Substitutions in an antibody Fv designed against the Veg protein of Bacillota

Target Veg sequence: MPDYNAIGEIKDSLEQCVGKKIKLKANGGRKKVIEKEGILENTYPSLFIIRVDESSFSQRFTFNYADVLTKTVELTLIDDKQWNLAAK

Starting Fv sequences: VH: EVQLVESGGGVVQPGRSLRLSCAASGFDFKLFNMHWVRQAPGKGLEWVAVIFFGDEIKYYADSVKGRFTISRDNSKSTLYLQMNNLRAEDTAVYYCARDLNAYPGGATQITYRFEYWGQGTLVTVSS VL: QSVLTQPPSVSAAPGQKVTISCSGSSSNFGGSGFSWYQQLPGTAPKLLIYDDSERPSGIPDRFSGSKSGTSATLGITGLQTGDEADYYCGTLDSSGFQMVFGGGTKLTVL

The two are predicted to dock like this:
Amino acid sequence: MPDYNAIGEIKDSLEQCVGKKIKLKANGGRKKVIEKEGILENTYPSLFIIRVDESSFSQRFTFNYADVLTKTVELTLIDDKQWNLAAK
Amino acid sequence: EVQLVESGGGVVQPGRSLRLSCAASGFDFKLFNMHWVRQAPGKGLEWVAVIFFGDEIKYYADSVKGRFTISRDNSKSTLYLQMNNLRAEDTAVYYCARDLNAYPGGATQITYRFEYWGQGTLVTVSS
Amino acid sequence: QSVLTQPPSVSAAPGQKVTISCSGSSSNFGGSGFSWYQQLPGTAPKLLIYDDSERPSGIPDRFSGSKSGTSATLGITGLQTGDEADYYCGTLDSSGFQMVFGGGTKLTVL
Repeated sequence: MPDYNAIGEIKDSLEQCVGKKIKLKANGGRKKVIEKEGILENTYPSLFIIRVDESSFSQRFTFNYADVLTKTVELTLIDDKQWNLAAK
Repeated sequence: EVQLVESGGGVVQPGRSLRLSCAASGFDFKLFNMHWVRQAPGKGLEWVAVIFFGDEIKYYADSVKGRFTISRDNSKSTLYLQMNNLRAEDTAVYYCARDLNAYPGGATQITYRFEYWGQGTLVTVSS
Repeated sequence: QSVLTQPPSVSAAPGQKVTISCSGSSSNFGGSGFSWYQQLPGTAPKLLIYDDSERPSGIPDRFSGSKSGTSATLGITGLQTGDEADYYCGTLDSSGFQMVFGGGTKLTVL
């Protein structure tokens, strides 16, 4: 059972990183793997948004915090090594 | 069966306000992103706003931003659109629309796919 | 006012085939799938195609969709008089969160 503390810690960690560049690796549904660089645009109580800017358009992806716990999405700050919560 | 029923339309003068409602039934309302889409008489479709499941993520068309507020009451399975400072160009039939799927887990690119629509409510802004 | 361009009208006889185009540009659109909506006279729109080529349950396979670059195409085969309607394409604009529809195409079945 995921601990409410673990999800809360992931959320708190991500809130501190709003506006920063993130590398993501995620299942995009239908077995697609997404590897992209983007900006952690916003955090919300149940979801967070990563904006991926291409040359002429932007895409936005939504995730829930449990996806980070289960490694369904893996996040790395581009200026830092690895998120403490990404693998644990 | 999925049903969406809009109400609250009417004739109002420019600068006034209206609040639209959309009563939803036949699905687990709180799990779906919900939209307003409008259609001026004799014209095409124009997307107005979305509210995501969890009711905190909201996006608006540029033409209504700052004047319209989308909201939801999950306990009543009801979607709302508060329309302030109405203009003549806001005259339209306003449709409530449900997104295709319940909000999924996993990485999801934002996309909008309007699977179910209400029958609409007419708003006329006339001086 | 719509930046997705559709022909204003198309016509064909019952049993024939028709295609409806929807053209955008990479500077205004990209990265999102196209959807298509049928609006019968006096009714709300109905989803025909989503994610470029997928049909929701209950939509017959004589309706098809495809995408090439920033252009999408709706194909309708075996035309029936009940197909007479307005058809709209839609996709996200370059912001990635605003929906844009084409101006619509009136299909007449003669």

The site centred on target strand residues S58 to N64, flanked by L47, I49, the Y44–S46 and S56–F57 loops, and helical D67. CDR-H3 paired with the strand backbone, CDR-H2 covered the Y44 side, and the light chain met S56 to R60. Numbering is sequential along each chain. All structures and binding effects were computed by a predictive model, not measured.

With the starting Fv as baseline, the first mutant was heavy-chain I57→S/light-chain G96→P. I57 had rested on target Y44, L47 and I49, while G96 had grazed S58 and R60. Predicted binding was greatly reduced, and no reliable pose emerged. Lost hydrophobic packing or a proline-constrained loop could have been responsible.

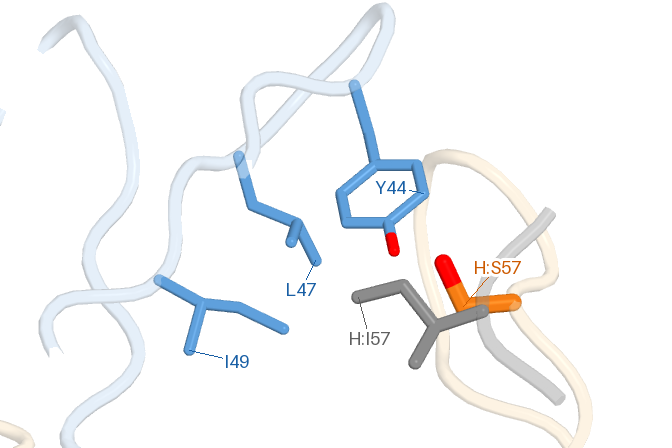
Heavy-chain I57→S beside target Y44, L47 and I49, with the old side chain gray, the new one orange and target residues blue. In every panel, a dashed line is a polar contact in that particular model; only those that persist from model to model count as bonds in the text.

In heavy-chain Y103→W/light-chain G31→S/light-chain Y50→A, the original Y103 had contacted target L47, the G31 backbone had hydrogen-bonded to Q59, and framework Y50 had lacked a steady partner. By the model, this mutant was far less likely to bind. Its placement was uncertain, and no single substitution could be blamed.

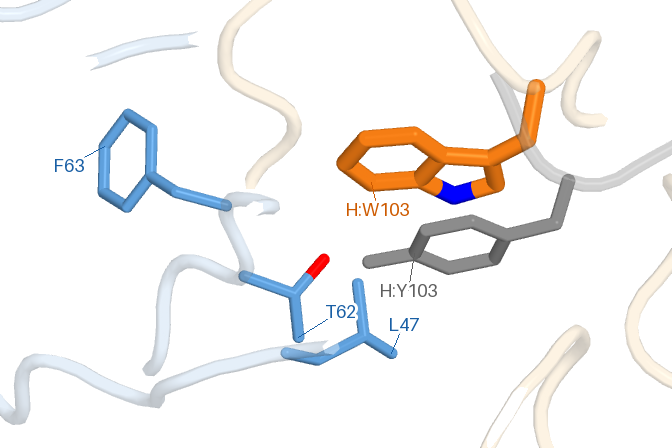
Heavy-chain Y103→W with target L47, T62 and F63.

Heavy-chain F52→Y added a hydroxyl to a ring that had only brushed target T62. It was predicted to be highly deleterious and gave no dependable pose. The ring's surroundings may have lacked room or a partner for a polar group.

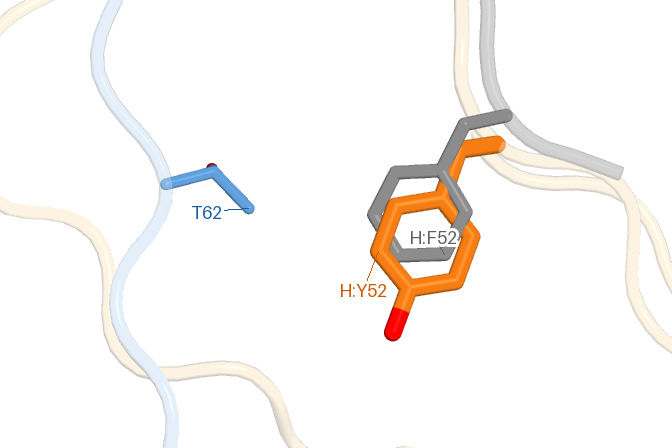
Heavy-chain F52→Y with target T62.

Heavy-chain E56→S/A107→K was combined with light-chain S94→D. E56 had lain against target Y44 and P45, A107 against F63, and S94 against F57, with a backbone hydrogen bond to S58. The set was predicted to destabilize the complex severely. No pose was well defined, though a charged lysine beside target F63 was one plausible cost.

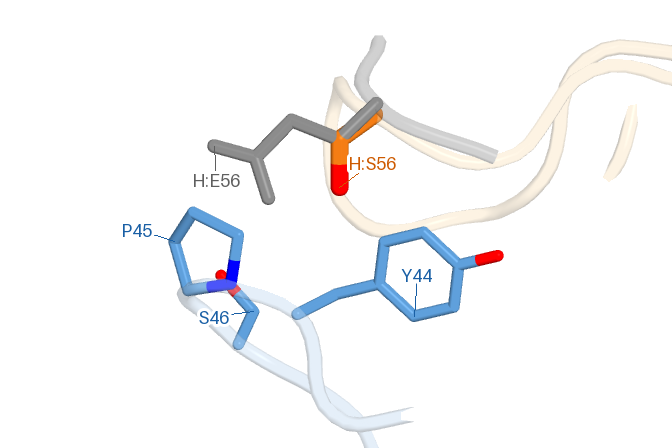
Heavy-chain E56→S with target Y44, P45 and S46.

Heavy-chain Y103→F/A107→L and light-chain G96→N replaced residues that had touched, respectively, target L47, F63 and, faintly, S58 and R60. Predicted binding fell sharply. Without a trustworthy pose, the cause remained unresolved.

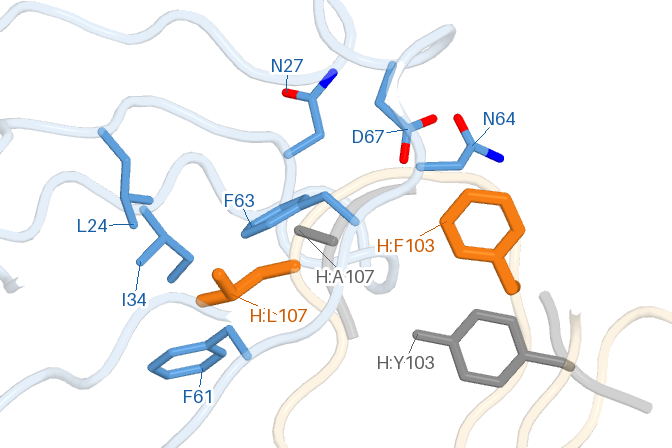
Heavy-chain A107→L/Y103→F with target L24, I34, F61, F63 and D67.

Light-chain G96→L changed only the glycine that had skimmed target S58 and R60. It was predicted to be very harmful, and the Fv could not be placed reliably. CDR-L3 probably needed glycine's small size or backbone freedom, consistent with the proline- and asparagine-containing mutants.

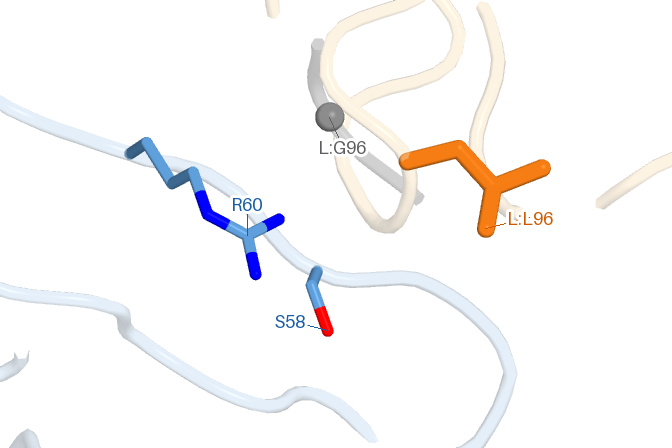
Light-chain G96→L, laid onto the earlier design's pose, with target S58 and R60.

In heavy-chain Q109→Y/light-chain S95→H, the glutamine had contacted target Q59 and F61, and the serine backbone had bonded to R60. Predicted binding was essentially unchanged, and the baseline was kept. Y109 still met F61, and H95 retained the backbone bond, which required no particular side chain. Heavy-chain Y103 replaced G106 as the hydrogen-bond partner of target D67.

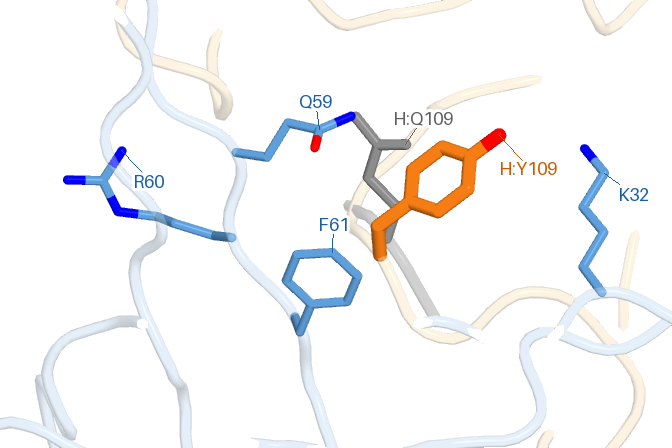
Heavy-chain Q109→Y with target K32, Q59, R60 and F61.

Heavy-chain G106→T/I110→A was paired with light-chain S94→R. The original backbones had bonded to target D67, R60 and S58, respectively; I110 had also leaned on R60 and T62, and S94 on F57. The mutant was much less likely to bind, by the model, and had no credible pose. Crowding at the former glycine or loss of isoleucine packing may have contributed.

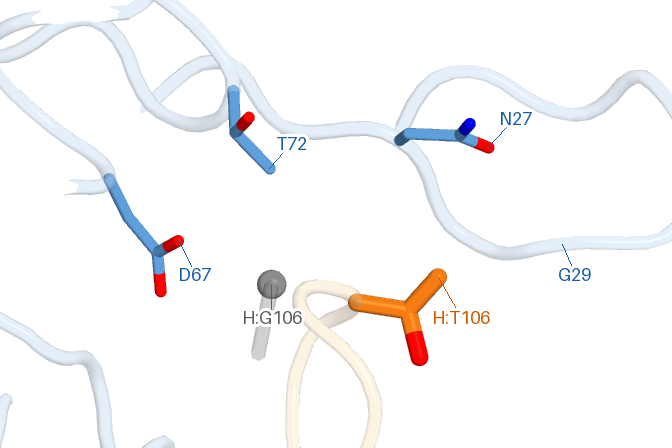
Heavy-chain G106→T with target N27, G29, D67 and T72.

Heavy-chain G105→P/Q109→L altered a glycine in marginal contact with target N64 and D67, and the glutamine lying on Q59 and F61. Predicted binding was improved, and this mutant became the baseline. Both new residues kept the same partners. Proline may have stiffened CDR-H3, and leucine may have better suited the F61 ring, but their contributions were not separated.

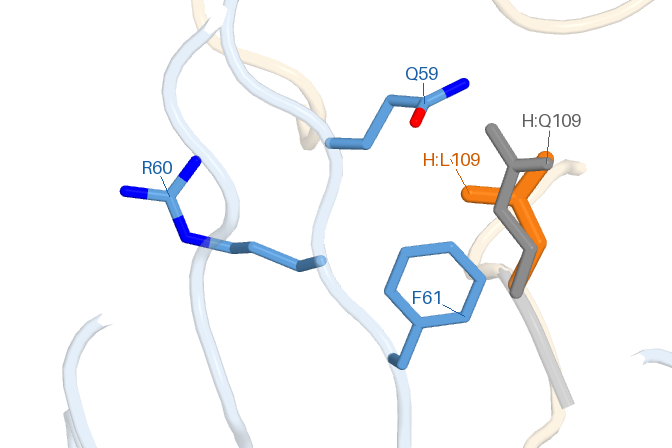
Heavy-chain Q109→L with target Q59, R60 and F61.

Heavy-chain T108→Q changed a residue paired backbone to backbone with target T62. It was predicted to be neutral and was not adopted. Glutamine preserved the hydrogen bond, suggesting that the main chain mattered most here.

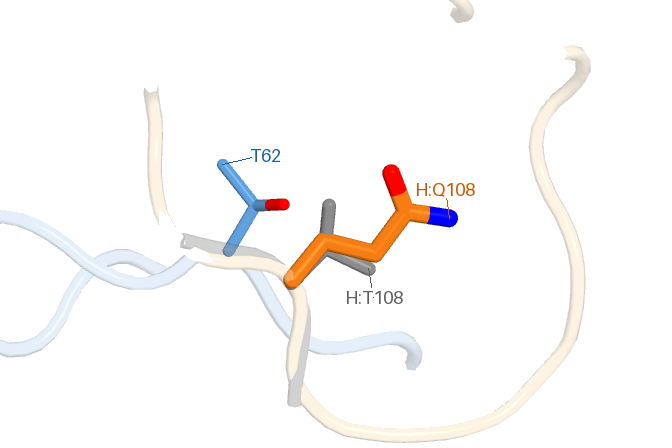
Heavy-chain T108→Q with target T62.

Heavy-chain I110→T replaced the isoleucine that had covered target R60 and T62 and paired with the R60 backbone. It was predicted to destabilize the complex strongly. Threonine kept the R60 contacts and added a hydrogen bond to that backbone, but lost the T62 packing. The extra polar bond apparently could not compensate for lost nonpolar bulk.

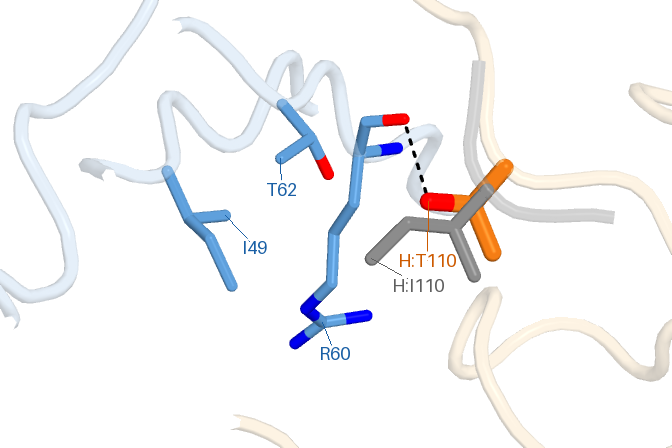
Heavy-chain I110→T with target I49, R60 and T62.

Heavy-chain L109→F/I110→L was joined by light-chain G30→N. L109 had sat against target Q59 and F61, I110 against R60 and T62, and G30 had just reached F57. The combination was predicted to be highly deleterious, leaving no reliable pose. Both heavy-chain positions stayed hydrophobic, so side-chain shape or the lost light-chain glycine may have mattered.

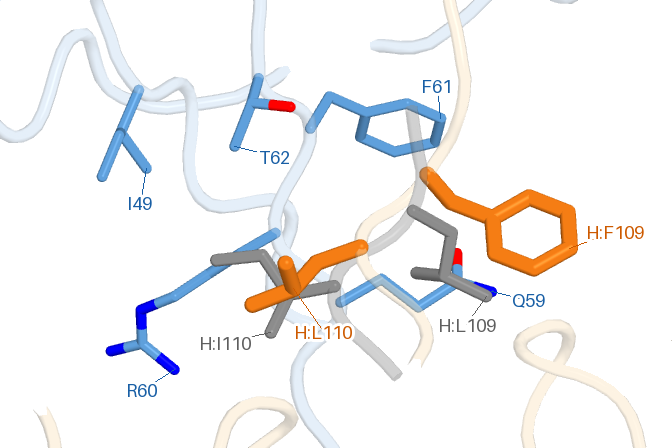
Heavy-chain L109→F/I110→L with target I49 and Q59 to T62.

Heavy-chain A107→M lengthened a residue that had touched target F63 and, in this baseline, paired with the N27 backbone. It was predicted to stabilize the complex and entered the baseline. Methionine gave up the N27 bond but reached target L24, A26, I34, K36, F61 and F63. Its flexible, uncharged chain probably filled a largely hydrophobic pocket. Lysine and leucine might have fitted less well through charge or branching, but neither had been tried alone.

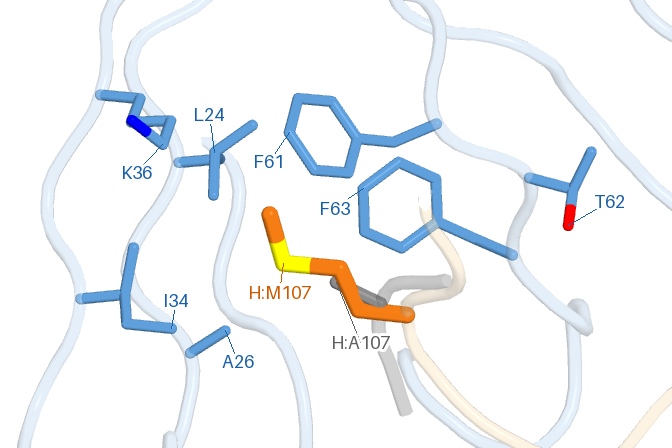
Heavy-chain A107→M with target L24, A26, I34, K36, F61 and F63.

Heavy-chain G106→T, this time alone, replaced the glycine whose backbone had bonded to target D67. Predicted binding was reduced. Threonine rested against D67 without that bond, although heavy-chain Y103 gained contact with target L47. A side chain here probably disfavored the backbone geometry that the bond required.

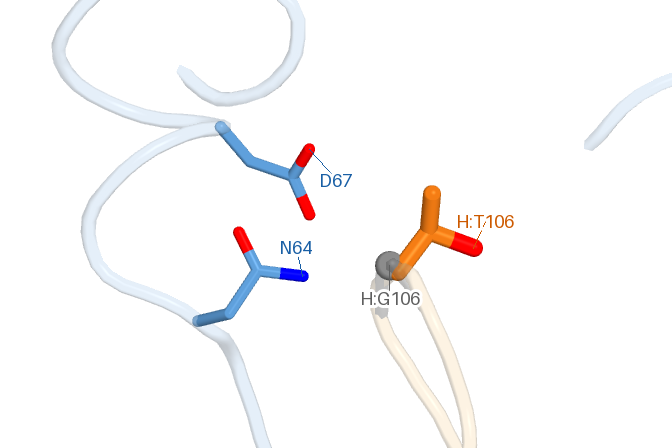
Heavy-chain G106→T with target N64 and D67.

In heavy-chain E56→D/P104→K/T108→Q, E56 had contacted target Y44, P45 and S46, hydrogen-bonding to the S46 side chain and backbone. P104 had had no steady contact, and T108 had paired with T62. The set was predicted to be beneficial and became the baseline. D56 kept the S46 bonds but left Y44, K104 found no steady partner, and Q108 retained the pairing. Heavy-chain Y59 gained a hydrogen bond to target Y44, heavy-chain I110 reached I49, and light-chain S27 bonded to the target S56 backbone, while light-chain S94 released F57 and S58. The shorter acid may have let CDR-H2 settle differently. T108→Q alone had appeared neutral, pointing tentatively to the other two substitutions.

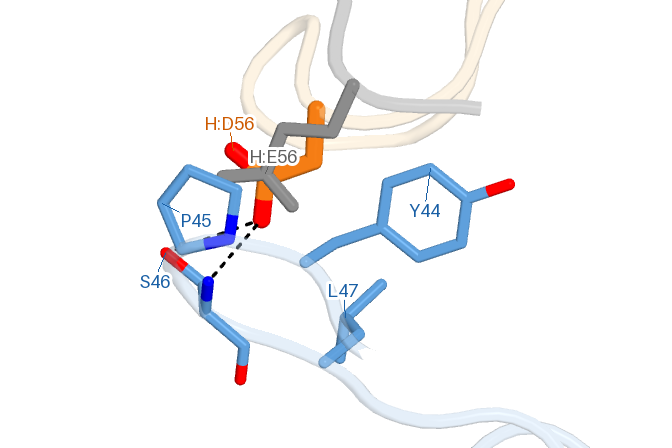
Heavy-chain E56→D with target Y44, P45, S46 and L47.

Heavy-chain Y103→F/G106→L changed a tyrosine now only grazing target L47 and N64, and the glycine bonded to D67. The pair was predicted to be very harmful. F103 settled on L47, but L106 lost the D67 bond and made only glancing contacts. The pose shifted, with heavy-chain D55 replacing D56 at target P45 and S46. Leucine's bulk may have driven the displacement.

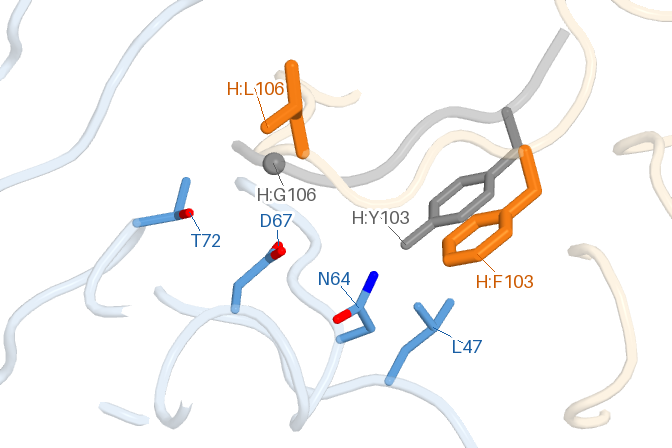
Heavy-chain G106→L/Y103→F with target L47, N64, D67 and T72.

Heavy-chain G106→S/light-chain G96→N replaced the glycine bonded to target D67 and another that had brushed R60. Predicted binding was greatly reduced. S106 lost the bond, and N96 had no steady contact. Among other rearrangements, heavy-chain I57 left target L47, while light-chain S94 gained contacts with S58 and R60. Either glycine could have accounted for the decline, since replacing each alone had also been unfavorable.

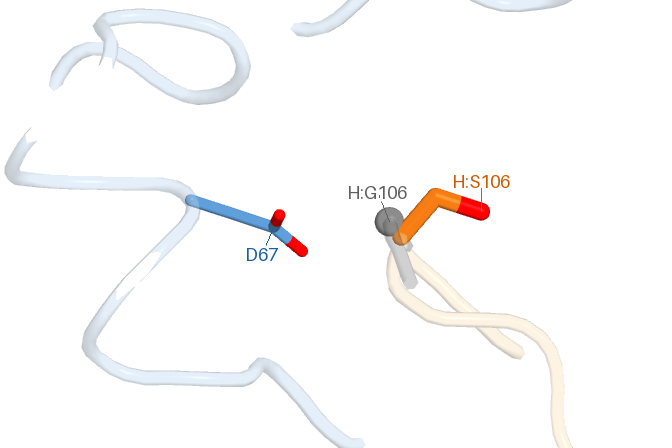
Heavy-chain G106→S with target D67.

The best design carried heavy-chain E56→D/P104→K/G105→P/A107→M/T108→Q/Q109→L and an unchanged light chain. By the model, it was far more likely to bind than the starting Fv, and its interface was confidently predicted.

Final Fv sequences: VH: EVQLVESGGGVVQPGRSLRLSCAASGFDFKLFNMHWVRQAPGKGLEWVAVIFFGDDIKYYADSVKGRFTISRDNSKSTLYLQMNNLRAEDTAVYYCARDLNAYKPGMQLITYRFEYWGQGTLVTVSS VL: QSVLTQPPSVSAAPGQKVTISCSGSSSNFGGSGFSWYQQLPGTAPKLLIYDDSERPSGIPDRFSGSKSGTSATLGITGLQTGDEADYYCGTLDSSGFQMVFGGGTKLTVL

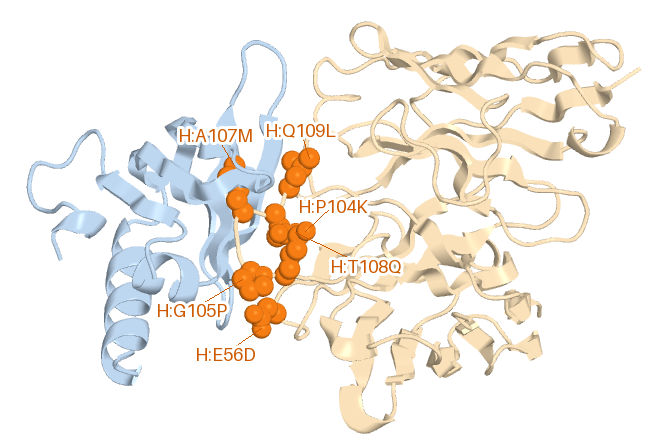
The final complex, with the target pale blue, the binder pale orange and side chains that differ from the start as orange spheres.

Overall, the predictions favored a CDR-H3 that paired its backbone with target T62 and R60 through heavy-chain positions 108 and 110, the former accepting threonine or glutamine. Around this pairing they favored nonpolar heavy-chain residues: M107 in the pocket lined by target L24, I34, F61 and F63, L109 over F61, and I110 against I49, R60 and T62. In CDR-H2, the preferred arrangement placed an acid at heavy-chain 56 beside target S46, I57 across target Y44, L47 and I49, and Y59 within bonding reach of Y44. Light-chain S27, N28, G31, S95 and F97 held target S56 to R60. The predictions argued against replacing heavy-chain G106 or light-chain G96, adding a hydroxyl to heavy-chain F52, or trading the packing of heavy-chain I110 for a hydrogen bond.